# A helical minibinder against KaiC

The binder covered a largely helical surface of the circadian clock protein kinase KaiC from the Asgard group: a hydrophobic strip with acidic residues along one side and basic residues toward one end. All structures and outcomes here were computed, so each effect on binding is a computational prediction, not an experimental measurement.

Target: MELVETGIIGLDGILGGGLPKGRTILVAGPAGAGKSTFGMQFLYHGIVSGGESGIFVSFDEHPEHVREETLNFGWNLNDIEKDNLLVIFDGFSPRAGVGSDEKYQTPVDVDELITQLVEVIDKTSAERVVIDSITALALAMSSEQQIRRQILKLSAVMSSLECTTILTSEMRAGVVSRFGVEEFMSQGVIVLNYEYRNNVAIRSMNIRKMRGLKHEMSERPFAITPNGIEVFSSEQFYF

Starting binder: DEERRRRRRRERERYEEEFLRAMRRLRRFYRRRRRSGHGDDDEDSRRAFRKAVRDFLKYFERFERALDR

In silico complex, binder last:
């Protein structure tokens, strides 16, 4: 199985080299756990290390806020956008019912999103895609079965275009697992946790499922540093 | 009852097969376009690719309906 490096310190070793190429991975967790940072770090690494074009679909934040936040890590998105190595879709402004100056915009509709993504992927040969977050798409749907089918549809089209795709979700991993959404994601689930232990807020990560790779589910602490997400070994005790 | 369950299973398998073929066609057209480079894009190639995307969505809908039965 071909793998793609995430570029997240301490994670690729745990993954046995990286994520399965051309597959869709769910990154789930509560607000503040680092899902958007995970996604953008994955795209940024692909761009700077291998010249792999990327697409980031932002439903939860205006693209300018994303650009500002990533500057804190030294990631200048404007530069790589000007070079056509990164395309950012504004899904936030249409969802909020407000105007936008962004070149690429998308409504909260899976078929329309697919149509627009396919055109950009065809034009740019993008190899990495992040959709942040599918929670916005799920809120427009009437049933869990419909959500599952739309995730399957997204996964199938991205796989057909050979894109390694991250879908982020604010849905708790337990809820996702309970209803079988993980099976339709087919390739992997990573859970980011943000919780208190002994009155100290900590972040940790579980690899719940990663098809094609042998991995035991274990919790690893991680931090969001000035260089992005860094995952620590299980032998590093936090406090 | 067993006969009805077998018939519905075969029907779902047929629709799934059709969808998988649509996926493979979409991938084939995309790979062809990627190999020929972005600067060599012609109207016939673009039209065929867009049709492959439309077929993908069409056959997914058929498969989706078969899952509901």
């Amino acid at each position: 199985m071909e793998l793609v490096e995430t570029g997240i310190i301490g994670l690729d070793g745990i993954l046995g080299g990286g994520l399965p190429k051309g597959r869709t991975i769910l990154v789930a967790g509560p607000a503040g756990a680092g899902k958007s940072t995970f996604g953008m770090q994955f795209l940024y690494h692909g761009i700077v290390s291998g010249g792999e074009s990327g697409i980031f679909v932002s439903f939860d934040e205006h693209p300018e806020h994303v650009r500002e936040e990533t500057l804190n890590f030294g990631w200048n998105l404007n530069d790589i956008e000007k070079d056509n190595l990164l395309v950012i879709f504004d899904g936030f402004s249409p969802r909020a019912g407000v105007g936008s100056d962004e070149k690429y915009q998308t409504p909260v509709d899976v078929d329309e999103l697919i149509t627009q993504l396919v055109e950009v992927i065809d034009k740019t040969s993008a190899e990495r895609v992040v959709i942040d977050s599918i929670t916005a798409l799920a809120l427009a749907m009437s049933s869990e079965q419909q959500i599952r089918r739309q995730i399957l549809k997204l996964s199938a089209v991205m796989s057909s275009l050979e894109c390694t795709t991250i879908l982020t979700s604010e849905m708790r991993a337990g809820v996702v697992s309970r209803f079988g959404v993980e099976e339709f994601m087919s390739q992997g689930v990573i859970v980011l946790n943000y919780e208190y232990r002994n009155n100290v807020a900590i972040r940790s990560m579980n690899i719940r499922k990663m098809r094609g790779l042998k991995h035991e589910m274990s919790e690893r602490p991680f931090a969001i540093t000035p260089n992005g997400i860094e995952v620590f070994s299980s032998e590093q005790f936090y406090f | 009852d067993e006969e009805r369950r077998r018939r519905r299973r075969r029907e779902r398998e047929r629709y799934e097969e059709e969808f998988l073929r649509a996926m493979r066609r979409l991938r084939r057209f995309y790979r062809r376009r990627r190999r020929s480079g972005h600067g060599d894009d012609d109207e016939d190639s673009r039209r065929a690719f867009r049709k492959a995307v439309r077929d993908f969505l069409k056959y997914f809908e058929r498969f989706e309906r078969a899952l509901d039965r």

The 69-residue binder laid two helices against this surface. Each trial made swaps in the incumbent, the best design so far. Swapped positions belong to the binder, and the residues they contacted belong to KaiC.

## Trial 1

R27E and Y30W changed the first helix, where R27 hydrogen-bonded to S159 and touched S160, and Y30 lay against I121 and L161. The variant ranked worse. W30 spread onto D122 and E162, but E27 kept only the S160 contact. The lost hydrogen bonding may have mattered, though neither swap was isolated.

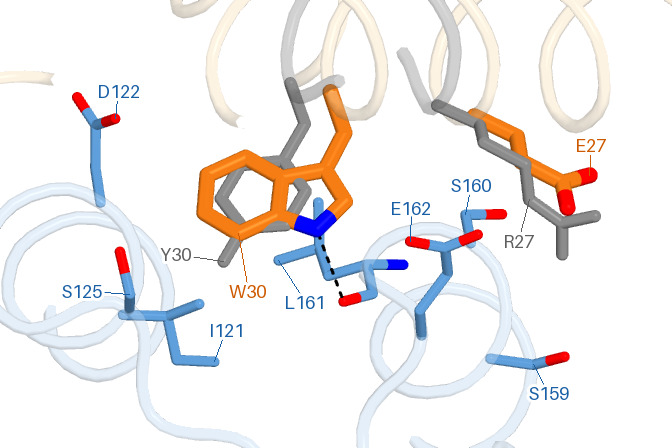
Y30W and R27E near I121, S159 and L161, with old side chains gray, new ones orange and target residues blue. Only one of the repeated predictions is pictured each time, with dashes for its possible hydrogen bonds; some don't hold up in repeat predictions, and the text doesn't count them.

## Trial 2

L26S and F49K replaced a leucine resting on S160 and L161 and a second-helix phenylalanine covering V118, D122 and L161. The pair was predicted to impair binding severely. No reliable complex emerged, plausibly because polar side chains left the hydrophobic patch around L161 uncovered.

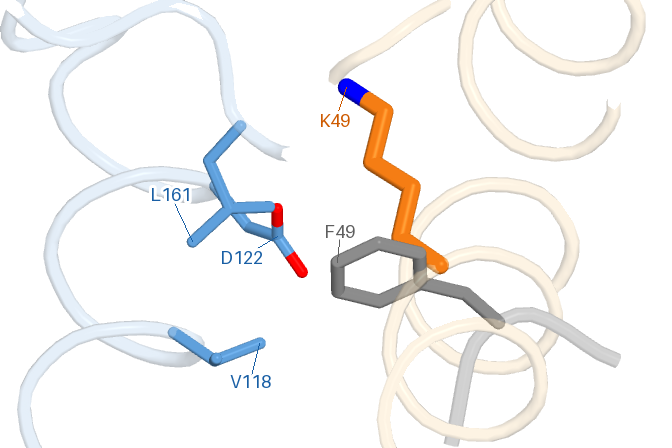
F49K beside target V118, D122 and L161.

## Trial 3

F19Y, R33Q, F60M and F63Y came together. F19 touched A156, R33 paired with D122, F60 lay across R149, L152 and K153, and F63 had no lasting contact. This design ranked far worse and could not be placed with confidence. Losing the salt bridge or the F60 ring could have contributed.

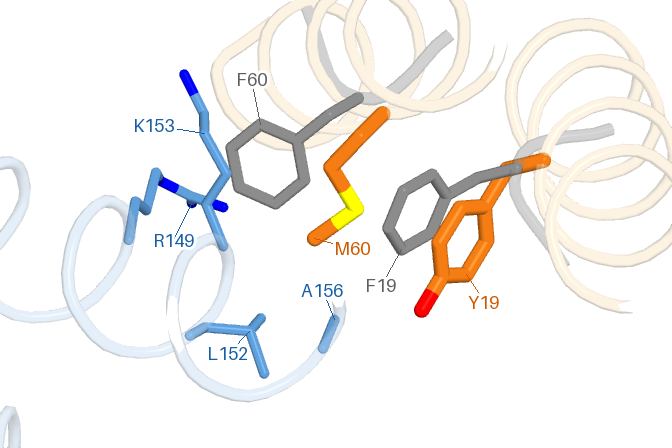
F60M and F19Y near target L152, K153 and A156.

## Trial 4

R27Q, Y30F, R34E and F56L altered the residues meeting S159 and S160, I121 and L161, E127 and E162, and A156 and V157, respectively. A much weaker binder was expected, and its placement was uncertain. One suspect was R34E, which put an acid where arginine had bridged to target glutamates.

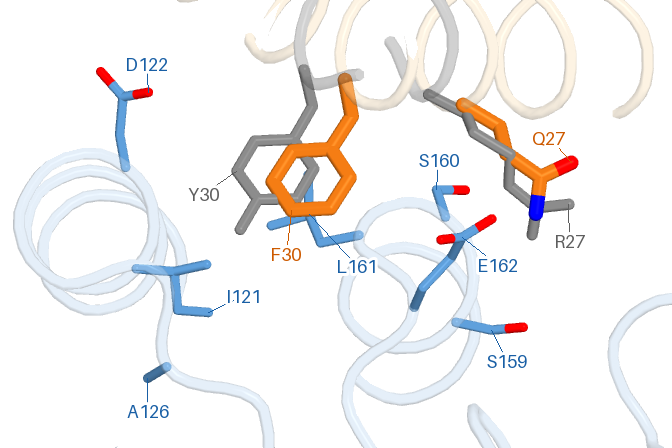
Y30F and R27Q near target I121, S159 and L161.

## Trial 5

Y30S replaced the ring on I121 and L161, while D68W replaced a second-helix acid bonded to Q145 and R149. The result ranked far worse. S30 reached only L161 and W68 only Q145, so lost packing and a lost salt bridge probably outweighed new contacts with target F184.

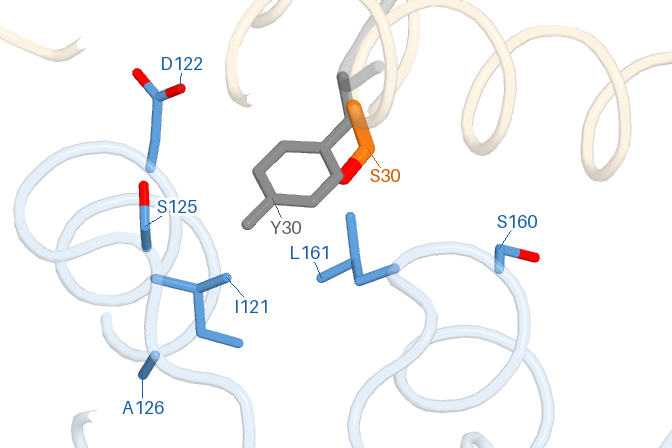
Y30S beside target I121 and L161.

## Trial 6

R27E again replaced the partner of S159 and S160, now with E64L, where the second-helix glutamate lay against R149. The pair was predicted to improve binding and became the incumbent. L64 touched both R149 and L152, binder L57 gained contacts, and E27 retained only S160. Since R27E also appeared in the poorer first trial, leucine was the likelier contributor, perhaps by covering L152 and the aliphatic stem of R149.

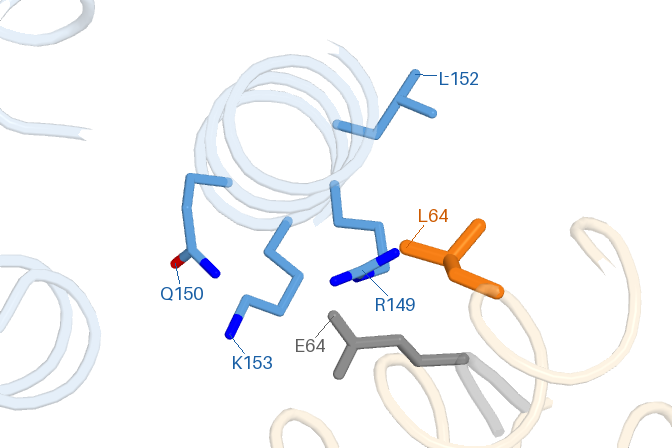
E64L beside target R149 and L152.

## Trial 7

E27K, R33P, R34P and R65M changed E27 on S160, the arginines paired with D122 and E127, and R65, which lay near the similarly charged R149. The variant ranked far worse, without a dependable binding mode. Consecutive prolines probably disrupted the first helix as well as removing its salt bridges.

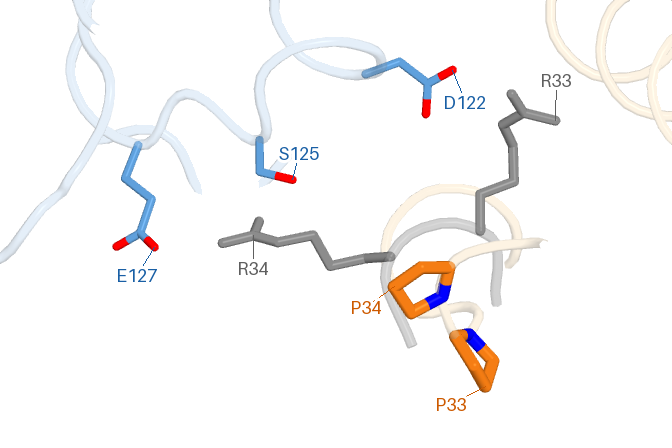
R33P and R34P near target D122 and E127, with the variant laid onto the earlier design's pose.

## Trial 8

R31K, R33P, F49Y and D68V affected salt bridges to E162, D122, R148 and R149, plus the F49 ring on V118 and D122. Binding was predicted to be greatly impaired, and the model settled on no clear arrangement. Proline was again suspect, leaving the modest F49Y swap hard to judge.

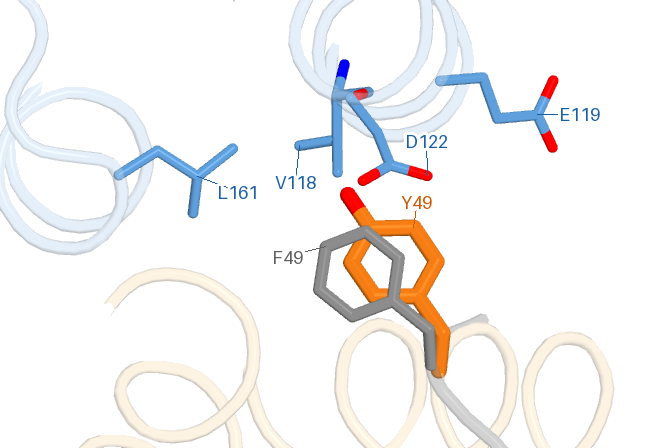
F49Y near target V118 and D122, with the variant laid onto the earlier design's pose.

## Trial 9

E27D shortened the acid on S160, and L57F enlarged a second-helix leucine nestled among D111, I114, K153 and V157. This design ranked far worse and gave no trustworthy complex. The ring may have been too bulky for that hollow.

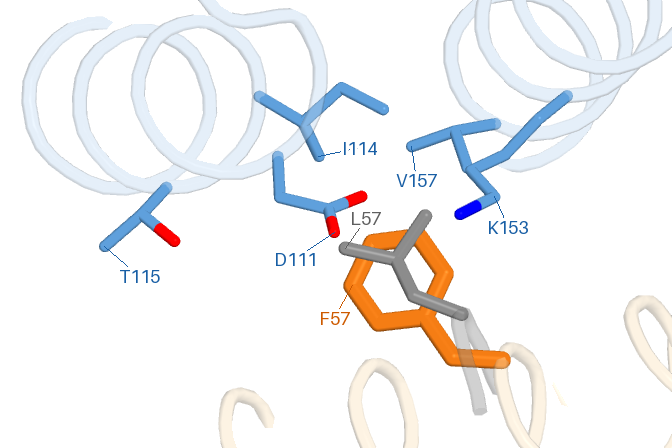
L57F among target D111, I114, K153 and V157.

## Trial 10

E27D returned with L57A, trimming the side chains on S160 and in the hollow beside I114. The variant was expected to be a much weaker binder, again with uncertain placement. Alanine probably underfilled the site, although the shared E27D could have explained both this result and the previous one.

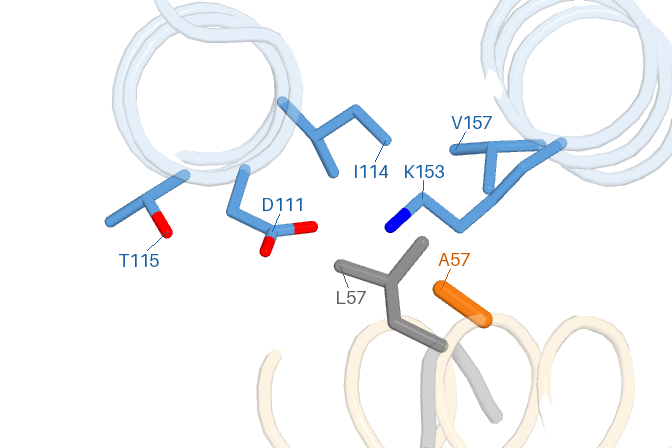
L57A among target D111, I114, K153 and V157.

## Trial 11

R31D and E61N changed a first-helix arginine paired with E162 and a second-helix glutamate paired with R149 and K153. They ranked worse. D31 had no persistent partner, while N61 hydrogen-bonded to D111 and K153. Neutral hydrogen bonds apparently did not repay the lost charge pairing.

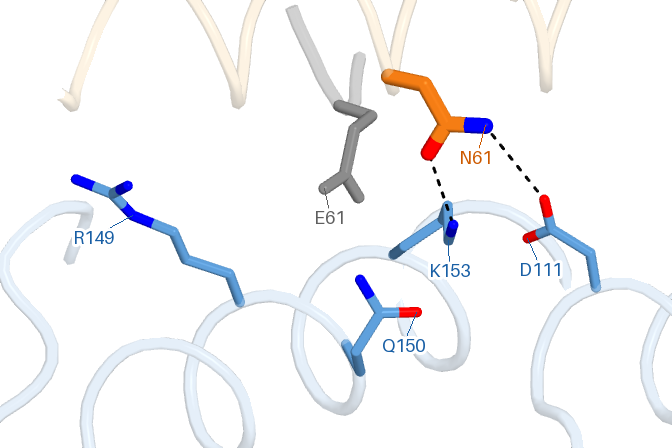
E61N near target D111, R149 and K153.

## Trial 12

R31F replaced the partner of E162, and V53I enlarged a second-helix valine on V118. The swaps were predicted to impair binding greatly. F31 touched L161 and E162 without a salt bridge, and I53 still met V118. Binder L26 and L57 lost L161 and V157, respectively, suggesting that the added bulk disturbed the fit.

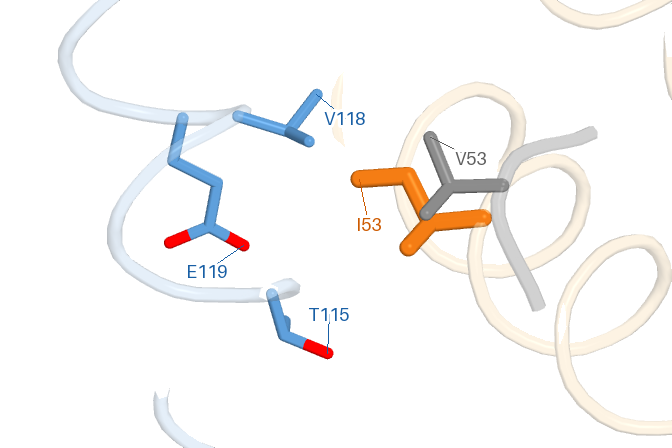
V53I beside target T115, V118 and E119.

## Trial 13

R34K, L57N, E61D and R65I altered the bridge to E127, the leucine beside I114 and V157, the acid facing R149 and K153, and the arginine against R149. The design ranked far worse. K34 switched to E162, N57 and D61 kept only K153, and I65 disengaged. Putting a polar amide in the leucine's largely hydrophobic hollow was a plausible cause.

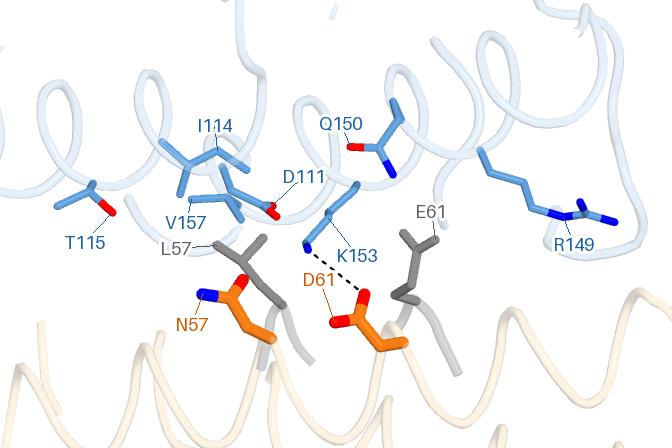
L57N and E61D near target I114, R149, K153 and V157.

## Trial 14

R33Y, F49D, L57K and R65K changed the residues on D122, V118, the I114 hollow and R149, respectively. A far weaker binder was expected, and no convincing complex formed in the model. Charges at 49 and 57 probably suited their hydrophobic surroundings poorly, particularly with D49 facing the acidic D122.

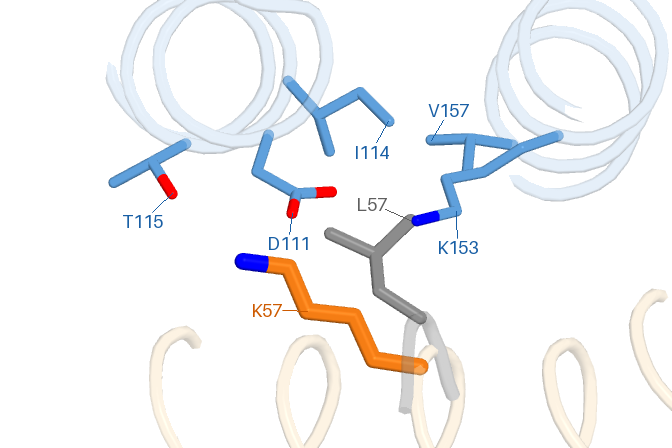
L57K among target D111, I114, K153 and V157.

## Trial 15

R31Y replaced the arginine paired with E162, and L64I reshaped the leucine on R149 and L152. The pair ranked far worse. Y31 found no stable partner, and I64 lost L152. Isoleucine branches nearer the backbone, which may have spoiled its reach, though the missing salt bridge could also have counted.

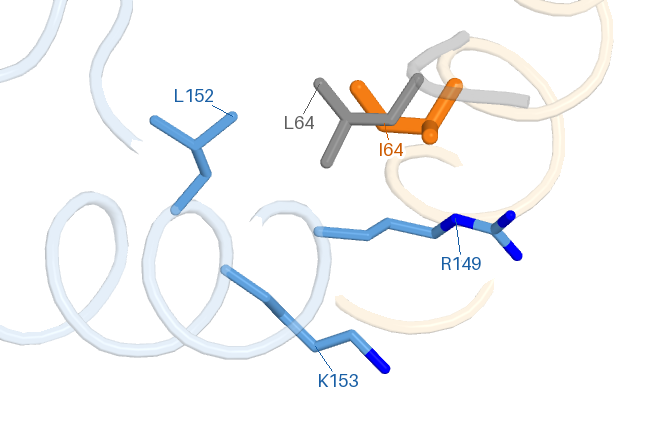
L64I near target R149 and L152.

## Trial 16

Y30A, F56W, F60H and D68G changed the rings on I121 and L161, on A156 and V157, and on L152, K153 and A156, plus the acid paired with R148 and R149. They were predicted to impair binding severely. The binder's position was unresolved, plausibly because so much of its aromatic face had changed in size or polarity.

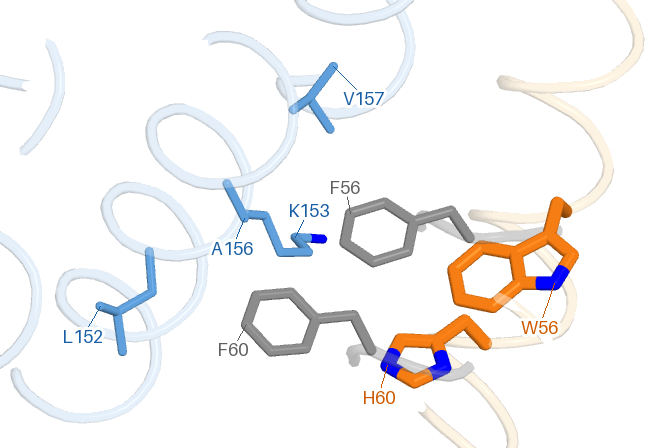
F60H and F56W near target L152, A156 and V157, with the variant laid onto the earlier design's pose.

## Trial 17

M23R, L26F and S36A changed the first helix, and E61D the second. M23 grazed S160, L26 touched L161, S36 had no regular partner, and E61 paired with R149 and K153. The variant was expected to be a stronger binder and became the incumbent.

F26 covered V118, V157, S160 and L161, while R23 hydrogen-bonded to S160 and the A156 backbone. D61 kept its salt bridges, and A36 stayed clear of the target. Fuller hydrophobic coverage and the new hydrogen bonds probably helped, but no swap could be credited alone.

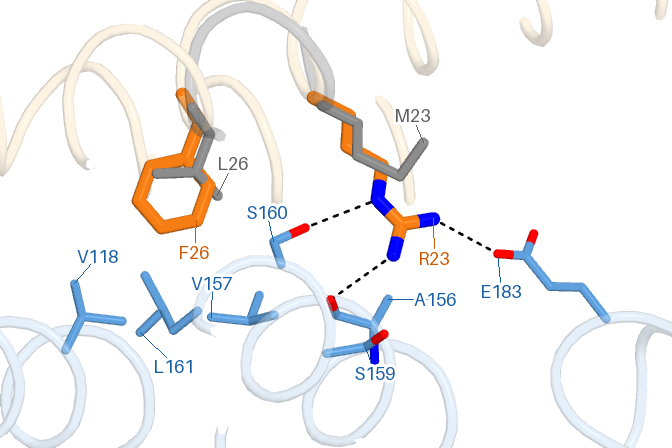
L26F and M23R near target V118, A156, V157, S160 and L161.

## Trial 18

Y30W enlarged the ring on D122 and L161, and D68E lengthened the acid paired with R149. The variant ranked about the same, so the incumbent stayed. W30 reached I121, and E68 kept the salt bridge while touching Q145, but binder R23 lost its bond to the A156 backbone. Gains and losses may have cancelled.

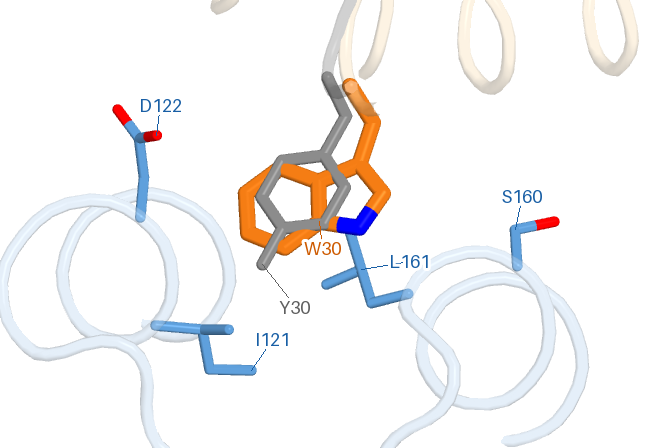
Y30W beside target I121, D122 and L161.

## What this surface wants

The best design came from trial 17. It carried M23R, L26F, R27E, S36A, E61D and E64L, ranked better than the start, and had a confidently modelled interface.

Final binder: DEERRRRRRRERERYEEEFLRARRRFERFYRRRRRAGHGDDDEDSRRAFRKAVRDFLKYFDRFLRALDR

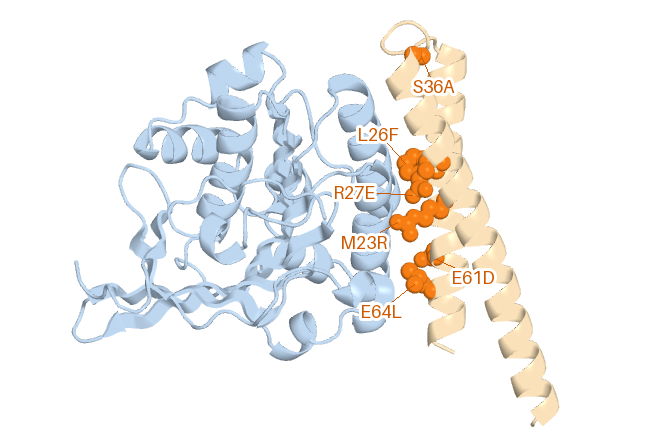
The final complex, with the target pale blue, the binder pale orange and side chains that differ from the start as orange spheres.

The predictions favored a well-fitted hydrophobic face: phenylalanines at binder positions 26, 49, 56 and 60, a large aromatic at 30, valine at 53, and leucines at 57 and 64. Together these covered target I114, V118, L152, A156, V157 and L161. Around that face they favored R23 bonding to S160, R33 and R50 facing the acidic D122, E112 and E119, and acids at 61 and 68 facing the basic end around R149 and K153. Arginine at 31 also seemed worth keeping, although it had no steady contact in the final model.

Because swaps always came in groups, these preferences remained inferences. The predictions argued against prolines in the first helix, small or polar replacements in the hydrophobic face, reshaping the leucines at 57 and 64, and neutralizing the charges along the rim.